User: The target is a RiboL-PSP-HEPN domain-containing protein from Alphaproteobacteria.

Target sequence: MPSAARLNFERHLLKDVDALIKAHREGLGRGRPPSVLTRSGTFLLCAAWELYCEEVLLESFSHILARCGAPTNLHLNVQKTLASAIKNEKSELAPLQLAGDGWKSYLNTLAETRVKQLNTPSVANITELFSRIVGVDVTPSLQPHEIRLKSFISKRGDIAHQGAQAGHVSITDLEADKLFICGLVVELDNFLIAPVQQISGHRPWNARR

Starting binder: MSDAPTDRRERRFALLEVIRLLLKYLEQFTPEQIDQLDDLLDELMATNDLDEEARILAQIRAVVDEAARS

Modelled complex:
């Protein structure tokens, strides 16, 4: 089975996108149905990509932590992230949080906090997050797709300049975006297996096309 | 009365729920409700402000709830 994050993406979120596309092809809805359906599909697909990135990161890191005996066995970037986070705590007693297995609970909470702060699921932001939290370089999986992903993300108003034609989405655009994001999820999900296995000593999930 | 989401994660959950309800009640919207939804989705596409997004999602939810009761 692939990652739980990928299964959630494919089984739940993509199903809703496919239902929107089907409704559009069948001419369902009255008045101006194409705009409601294609815009909703684009929003849903963007949210699905964000959620997959968050979930697969946390799944990868949880797999590593469960098989890690000491914080010094983590990637140096993760050790620096931990050290920096505890140093910036205001409490004199903050370092006591790391005693025993407390460093695992602290890092899990930190990972969840940093994932919550992910503003835009761009190649740069996702790559930085995996490097600092998991200790994995996902550049080979994501960088070839940077221009296309930026184009997709800009359809939301979060990171792009919007002209007078903001929000126009054709059904052809939605279908192309769906195929692109699905392919990107497959590539990242399969890519993560080797580096996560190398760090943890155990395969996290199985590759699937 | 539902709370308006105020951070990106809460907004994402609200968006997913609203879209699923749009699909569920798609055949039950009047032409006036479809025009309202179309205008609200235009506003949603145009804004980057989280508070404005939350307000717009609440308005979309109200249209969906009205259709669900008809």
């Amino acid at each position: 089975m692939p990652s739980a994050a990928r299964l959630n993406f494919e089984r739940h979120l993509l199903k809703d996108v496919d239902a929107l596309i089907k409704a559009h092809r069948e001419g369902l809805g009255r008045g101006r149905p194409p705009s409601v359906l294609t815009r909703s599909g684009t929003f849903l697909l963007c949210a699905a990509w964000e959620l997959y990135c968050e979930e697969v990161l946390l799944e990868s890191f949880s797999h590593i932590l469960a098989r890690c005996g000491a914080p010094t066995n983590l990637h140096l970037n993760v050790q620096k992230t931990l050290a920096s986070a505890i140093k910036n705590e205001k409490s004199e007693l903050a370092p006591l949080q790391l005693a025993g297995d407390g460093w695992k609970s602290y890092l899990n909470t930190l990972a969840e906090t940093r994932v919550k702060q992910l503003n835009t699921p761009s190649v740069a932001n996702i790559t930085e997050l995996f490097s600092r939290i998991v200790g994995v370089d996902v550049t080979p999986s994501l960088q070839p797709h940077e221009i296309r992903l930026k184009s997709f993300i800009s359809k939301r108003g979060d990171i792009a300049h919007q002209g007078a034609q903001a929000g126009h989405v054709s059904i052809t655009d939605l279908e192309a975006d769906k195929l692109f994001i699905c392919g990107l999820v497959v590539e990242l999900d399969n890519f993560l297996i080797a580096p996560v296995q190398q760090i943890s000593g155990h395969r996290p999930w199985n590759a699937r096309r | 009365m539902s709370d308006a989401p105020t951070d990106r994660r809460e907004r994402r959950f609200a968006l997913l729920e609203v879209i699923r309800l749009l699909l569920k009640y798609l055949e039950q919207f009047t032409p006036e409700q479809i025009d309202q939804l179309d205008d609200l989705l235009d506003e949603l596409m145009a804004t980057n402000d989280l508070d404005e997004e939350a307000r717009i999602l609440a308005q979309i939810r109200a249209v969906v709830d009205e259709a669900a009761r008809s």

Every structure and binding outcome here comes from prediction, not measurement. What does Glu27Lys + Ile34Ala do to the binder?

Model: It is predicted to impair binding. Binder Ile34 rests against target Arg30, Gly31 and Arg32, while Glu27 only grazes target Leu28 and Gly29. The variant cannot be placed reliably on the target. Alanine may be too short to fill that space, though the mutations are not tested separately.

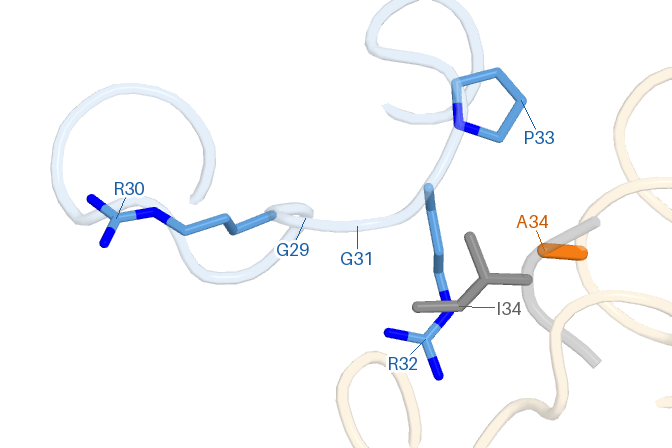
Ile34Ala near target Arg30, Gly31 and Arg32, with the old side chain gray, the new one orange and target residues blue. Only one of the repeated predictions is pictured each time, with dashes for its possible hydrogen bonds; the text goes by what most predictions agree on, which may be fewer bonds.

User: What about Leu22His + Asp42Phe + Asn48Gln?

Model: The modelled interface deteriorates relative to the baseline, the best design so far, which is still the starting binder. Phenylalanine cannot keep Asp42's salt bridge to target Arg39, while Leu22 and Asn48 have only glancing contacts to lose. With no dependable pose, the cause stays open.

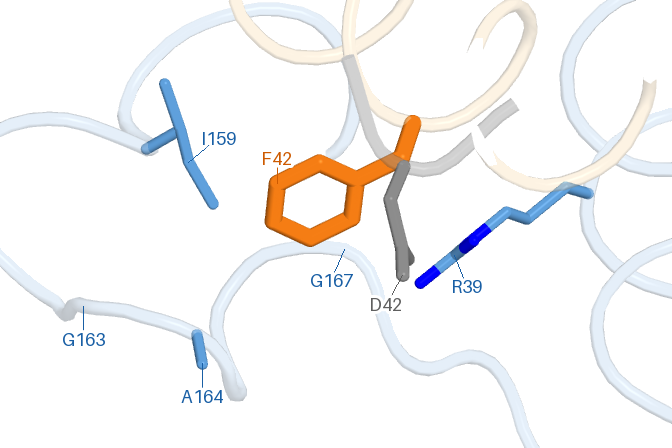
Asp42Phe beside target Arg39.

User: And Leu23Lys + Ile34Gln?

Model: This variant is expected to be a weaker binder. Leu23, on the binder's first helix, lies against target Ala19 and Leu20, a nonpolar patch that probably suits lysine poorly. Glutamine also makes position 34 polar. The new contacts are uncertain.

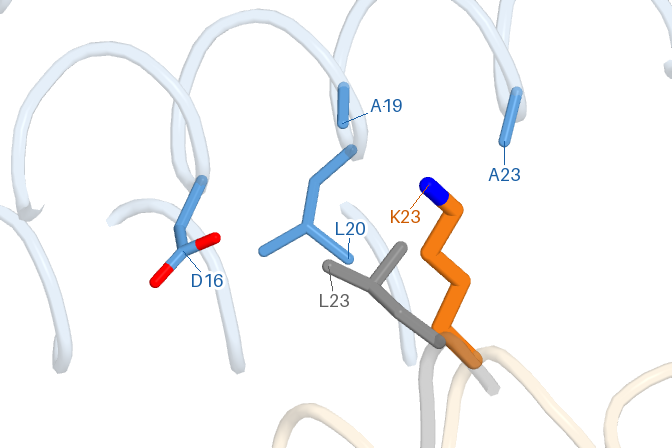
Leu23Lys near target Asp16, Ala19 and Leu20.

User: How does Arg9Met + Leu41Ala fare?

Model: The pair is predicted to be harmful. Binder Arg9 has no consistent partner, but Leu41, on the second helix, sits against target Val36. Shortening it plausibly removes hydrophobic packing, although no reliable pose shows this.

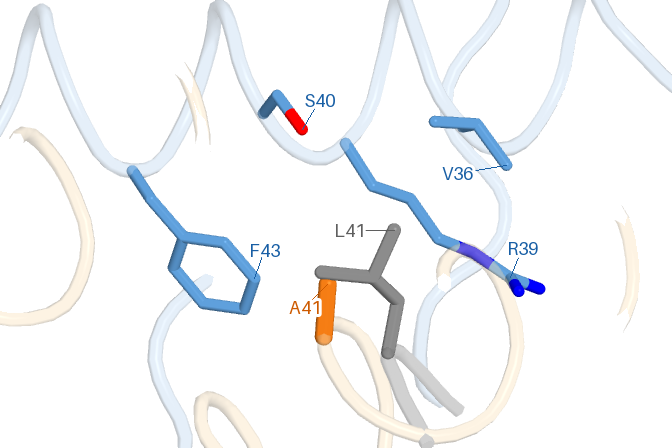
Leu41Ala, overlaid on the baseline pose, near target Val36 and Phe43.

User: What happens with Arg9Tyr + Ile34Asn + Leu37Val?

Model: The modelled interface deteriorates, and the binder's placement is uncertain. Leu37 only brushes target Val36, so Ile34 has the most packing to lose. A third setback involving position 34 suggests that it favors a sizeable nonpolar side chain.

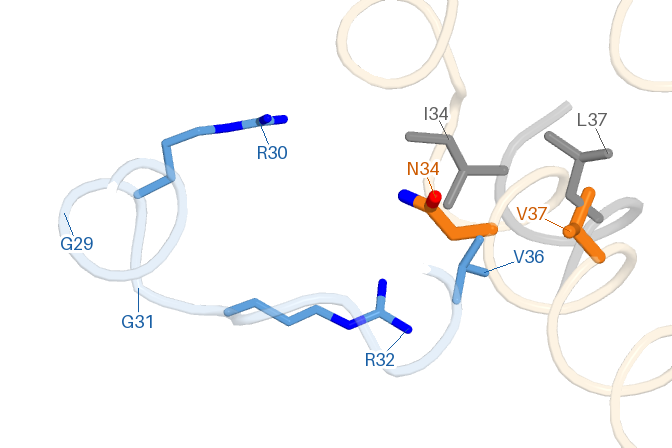
Ile34Asn + Leu37Val near target Arg30, Arg32 and Val36.

User: And Arg8Asn + Leu23Phe + Met45Ile?

Model: These are predicted to be damaging. Asparagine gives up Arg8's salt bridge to target Glu50. The other mutations stay hydrophobic but change shape where Leu23 meets target Ala19 and Leu20 and where Met45 meets target Phe43. No trustworthy pose shows which change matters.

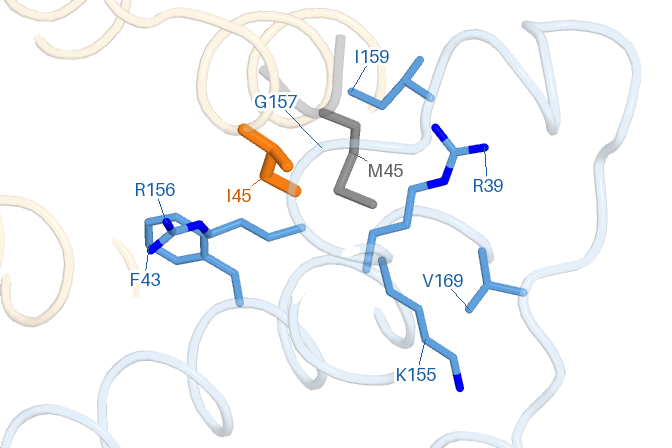
Met45Ile near target Phe43 and Arg156.

User: What does Ile19Gln + Leu23Trp + Asp38Trp do?

Model: It is expected to give a much weaker binder, with no well-defined pose. Glutamine brings a polar group where Ile19 contacts target Leu20 and Leu44. Replacing Asp38 removes the carboxylate that pairs with target Arg32 and Arg39, and puts a hydrogen bond to target Ser35 at risk. Both tryptophans may also crowd the interface.

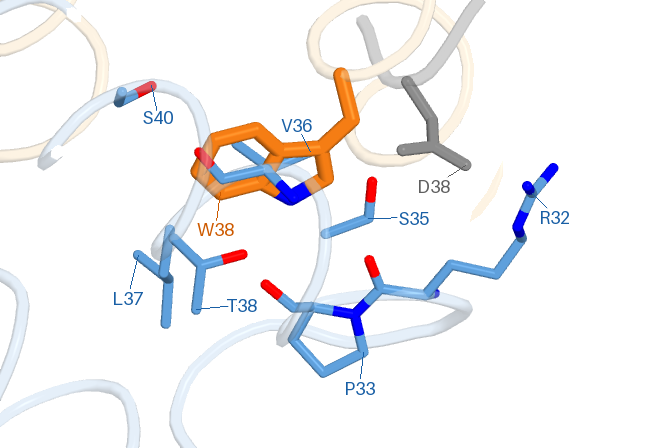
Asp38Trp, overlaid on the baseline pose, near target Arg32 and Ser35.

User: How about Arg12Lys + Leu26Ile + Met45Arg?

Model: The modelled interface improves, and this variant becomes the baseline. Lys12 keeps the salt bridges to target Glu50 and Glu54. Ile26 retains target Leu37 but leaves Leu28 and Gly29. Where Met45 met target Phe43, Arg45 lies along target Arg156, Gly157 and Gly167, whose backbone may suit its polar tip.

Elsewhere, binder Arg9 gains a salt bridge to target Glu54, Phe13 meets target Leu51 and Leu22 meets target Val36, while Arg8 loses its bridge to target Glu50. No single mutation can take the credit.

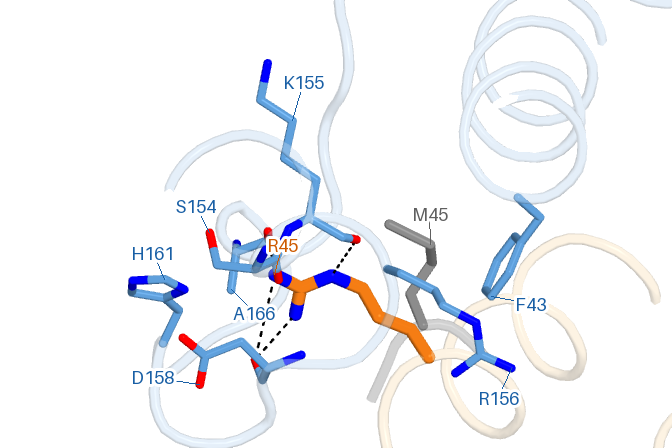
Met45Arg near target Phe43, Lys155 and Arg156.

User: From that baseline, what does Asp7Asn + Arg8Trp + Pro31Gly do?

Model: It is predicted to impair binding. Binder Arg8 now hydrogen-bonds to target Asn119, whereas Trp8 leans on target Lys116 instead. The Arg9 bridge to target Glu54 and Leu15's packing against target Phe43 also disappear. Positions 7 and 31 make little or no contact, though glycine could loosen the second helix.

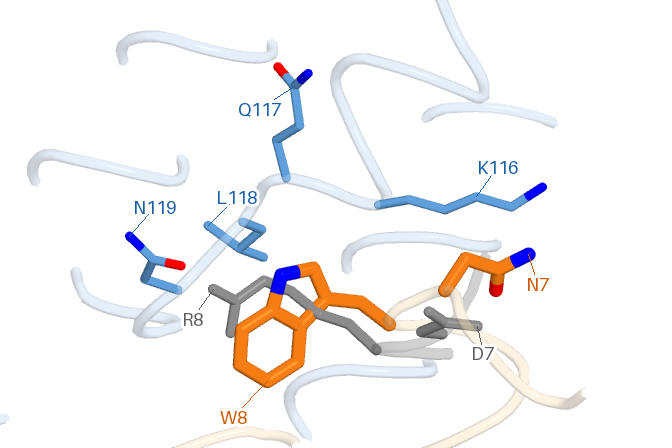
Asp7Asn + Arg8Trp near target Lys116 and Asn119.

User: And Leu44Arg + Arg45Glu?

Model: The pair is predicted to be severely damaging. Arginine puts a charge where Leu44 covers target Phe43, and glutamate shortens position 45 and reverses its charge. Losing that hydrophobic cover and arginine's reach could both matter, but the variant has no reliable pose.

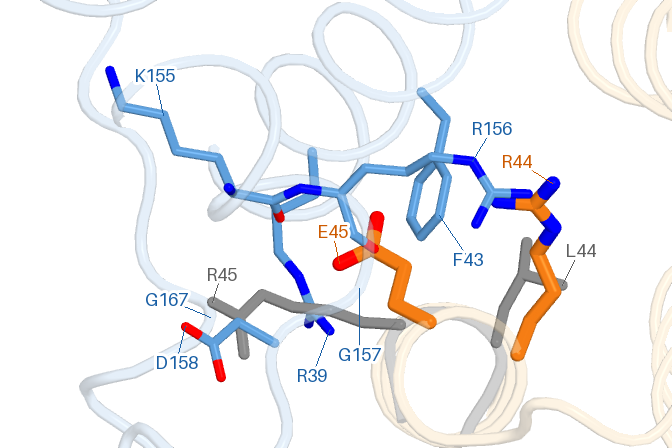
Leu44Arg + Arg45Glu, overlaid on the baseline pose, near target Phe43 and Arg156.

User: What about Ile19Gly + Leu22Asn?

Model: A weaker binder is expected. Ile19 fits against target Ser40, Phe43 and Leu44, while glycine hardly reaches the surface and tends to destabilize helices. Asn22 keeps target Val36 and adds a hydrogen bond to target Ser40, apparently too little compensation. Binder Glu53 also loses its salt bridge to target Arg156.

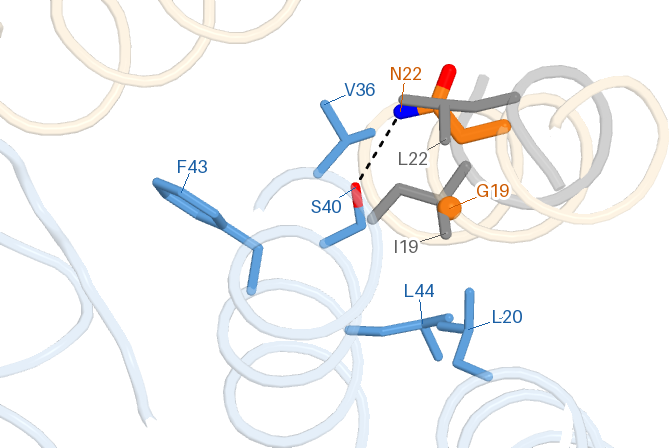
Ile19Gly + Leu22Asn near target Ser40, Phe43 and Leu44.

User: How does Pro5Gln + Asp42Trp + Glu53Ile fare?

Model: It is predicted to be tolerated, with no clear gain, so the baseline stays. Trp42 trades the salt bridge with target Arg39 for packing against that residue and target Ala166. Ile53 loses the bridge to target Arg156, and position 5 remains without a steady partner. The pose shifts, costing binder Arg9 and Lys12 their bridges to target Glu54, while Leu23 gains contact with target Asp16. New packing may offset the lost charge pairs.

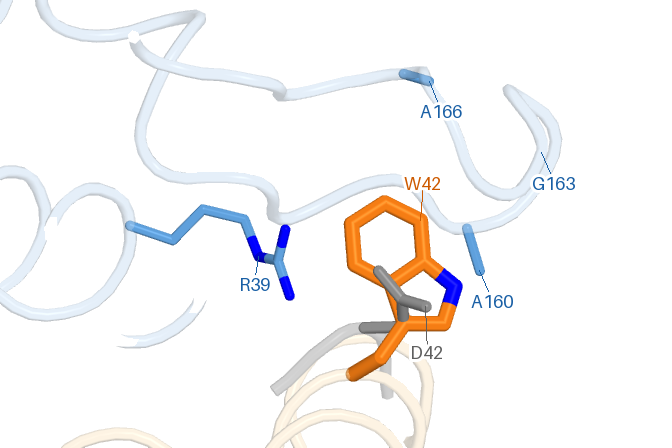
Asp42Trp near target Arg39 and Ala166.

User: And Ile34Leu + Ile60Met?

Model: This is expected to be a much stronger binder, and both mutations enter the baseline. Position 34 moves its packing from target Pro33 to Pro34, whose ring may fit leucine's shape well. Position 60, on the third helix, has no steady target contact before or after, and binder Asp35 loses a salt bridge to target Arg32. These contacts do not explain so large a gain.

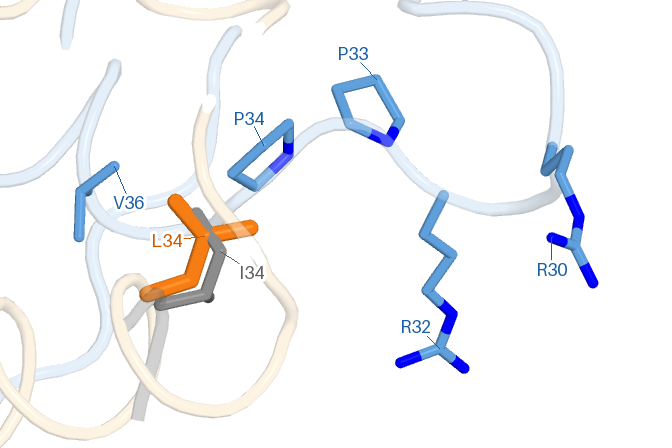
Ile34Leu near target Pro33 and Pro34.

User: What does Leu16Val + Asp38Asn do?

Model: It is predicted to be helpful and is carried into the baseline. The smaller Val16 still contacts target Leu13 and Leu44. Asn38 replaces the salt bridge to target Arg39 with a hydrogen bond, keeping both the backbone hydrogen bond with that residue and the bond to target Ser35. A neutral polar group therefore seems sufficient, though either mutation could supply the gain.

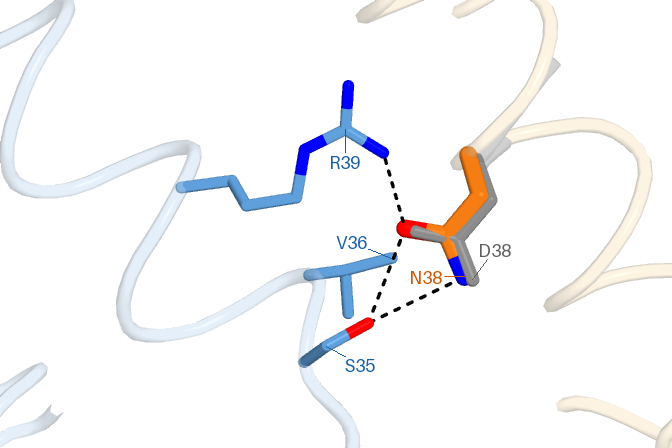
Asp38Asn near target Ser35 and Arg39.

User: What about Arg8Trp + Leu23Asp?

Model: The modelled interface deteriorates sharply. Trp8 lies against target Leu51, Glu54, Val115 and Lys116 but gives up the hydrogen bond to target Asn119. Asp23 keeps target Leu20 and loses Ala19, and binder Val16 loses target Leu13. A carboxylate on this nonpolar patch, near target Asp16, is plausibly costly, though Trp8 may share the blame.

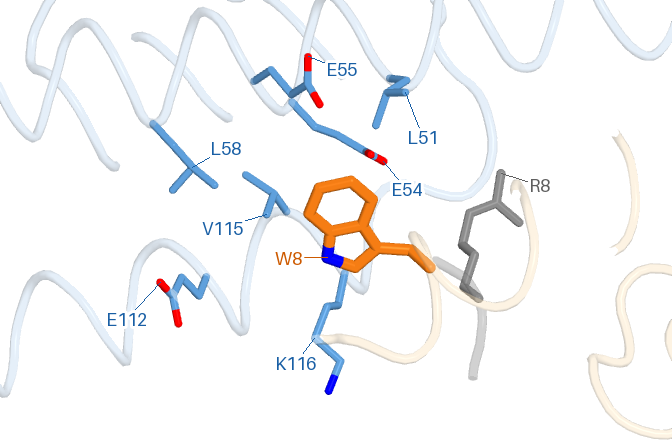
Arg8Trp near target Leu51, Glu54, Val115 and Lys116.

User: Which design is best overall?

Model: The one carrying Arg12Lys + Leu16Val + Leu26Ile + Ile34Leu + Asp38Asn + Met45Arg + Ile60Met. It is expected to be a far stronger binder than the start, and its interface is modelled with confidence.

Final binder: MSDAPTDRRERKFALVEVIRLLLKYIEQFTPEQLDQLNDLLDELRATNDLDEEARILAQMRAVVDEAARS

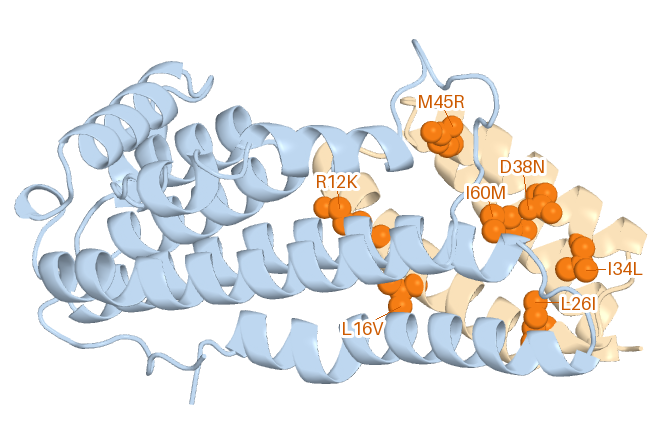
The final complex, with the target pale blue, the binder pale orange and side chains that differ from the start as orange spheres.

User: What does this target want from a binder?

Model: The predictions favor a hydrophobic face across two helices. On the first, binder Leu15, Val16, Ile19 and Leu23 cover target Leu13, Ala19, Leu20, Phe43 and Leu44, flanked by Phe13 on target Leu51 and Ile26 on target Pro34 and Leu37. On the second, Leu34 meets target Pro34, while Leu41 and Leu44 share target Phe43.

Around this face, they favor positive side chains at binder positions 9 and 12 for target Glu50, Glu54 and Glu55, and at 20 for target Asp16. Hydrogen bonds run from Arg8 to target Asn119, from Asn38 to target Ser35 and Arg39, and from Arg45 to the backbone of target Lys155. The salt bridges from binder Asp42 and Glu53 appear replaceable.

The predictions disfavor shrinking binder positions 19, 34 or 41, putting polar or charged groups at 19, 23, 34 or 44, placing aromatics at 8, 23 or 38, and making 45 acidic. Every variant combines mutations, so these preferences remain inferences.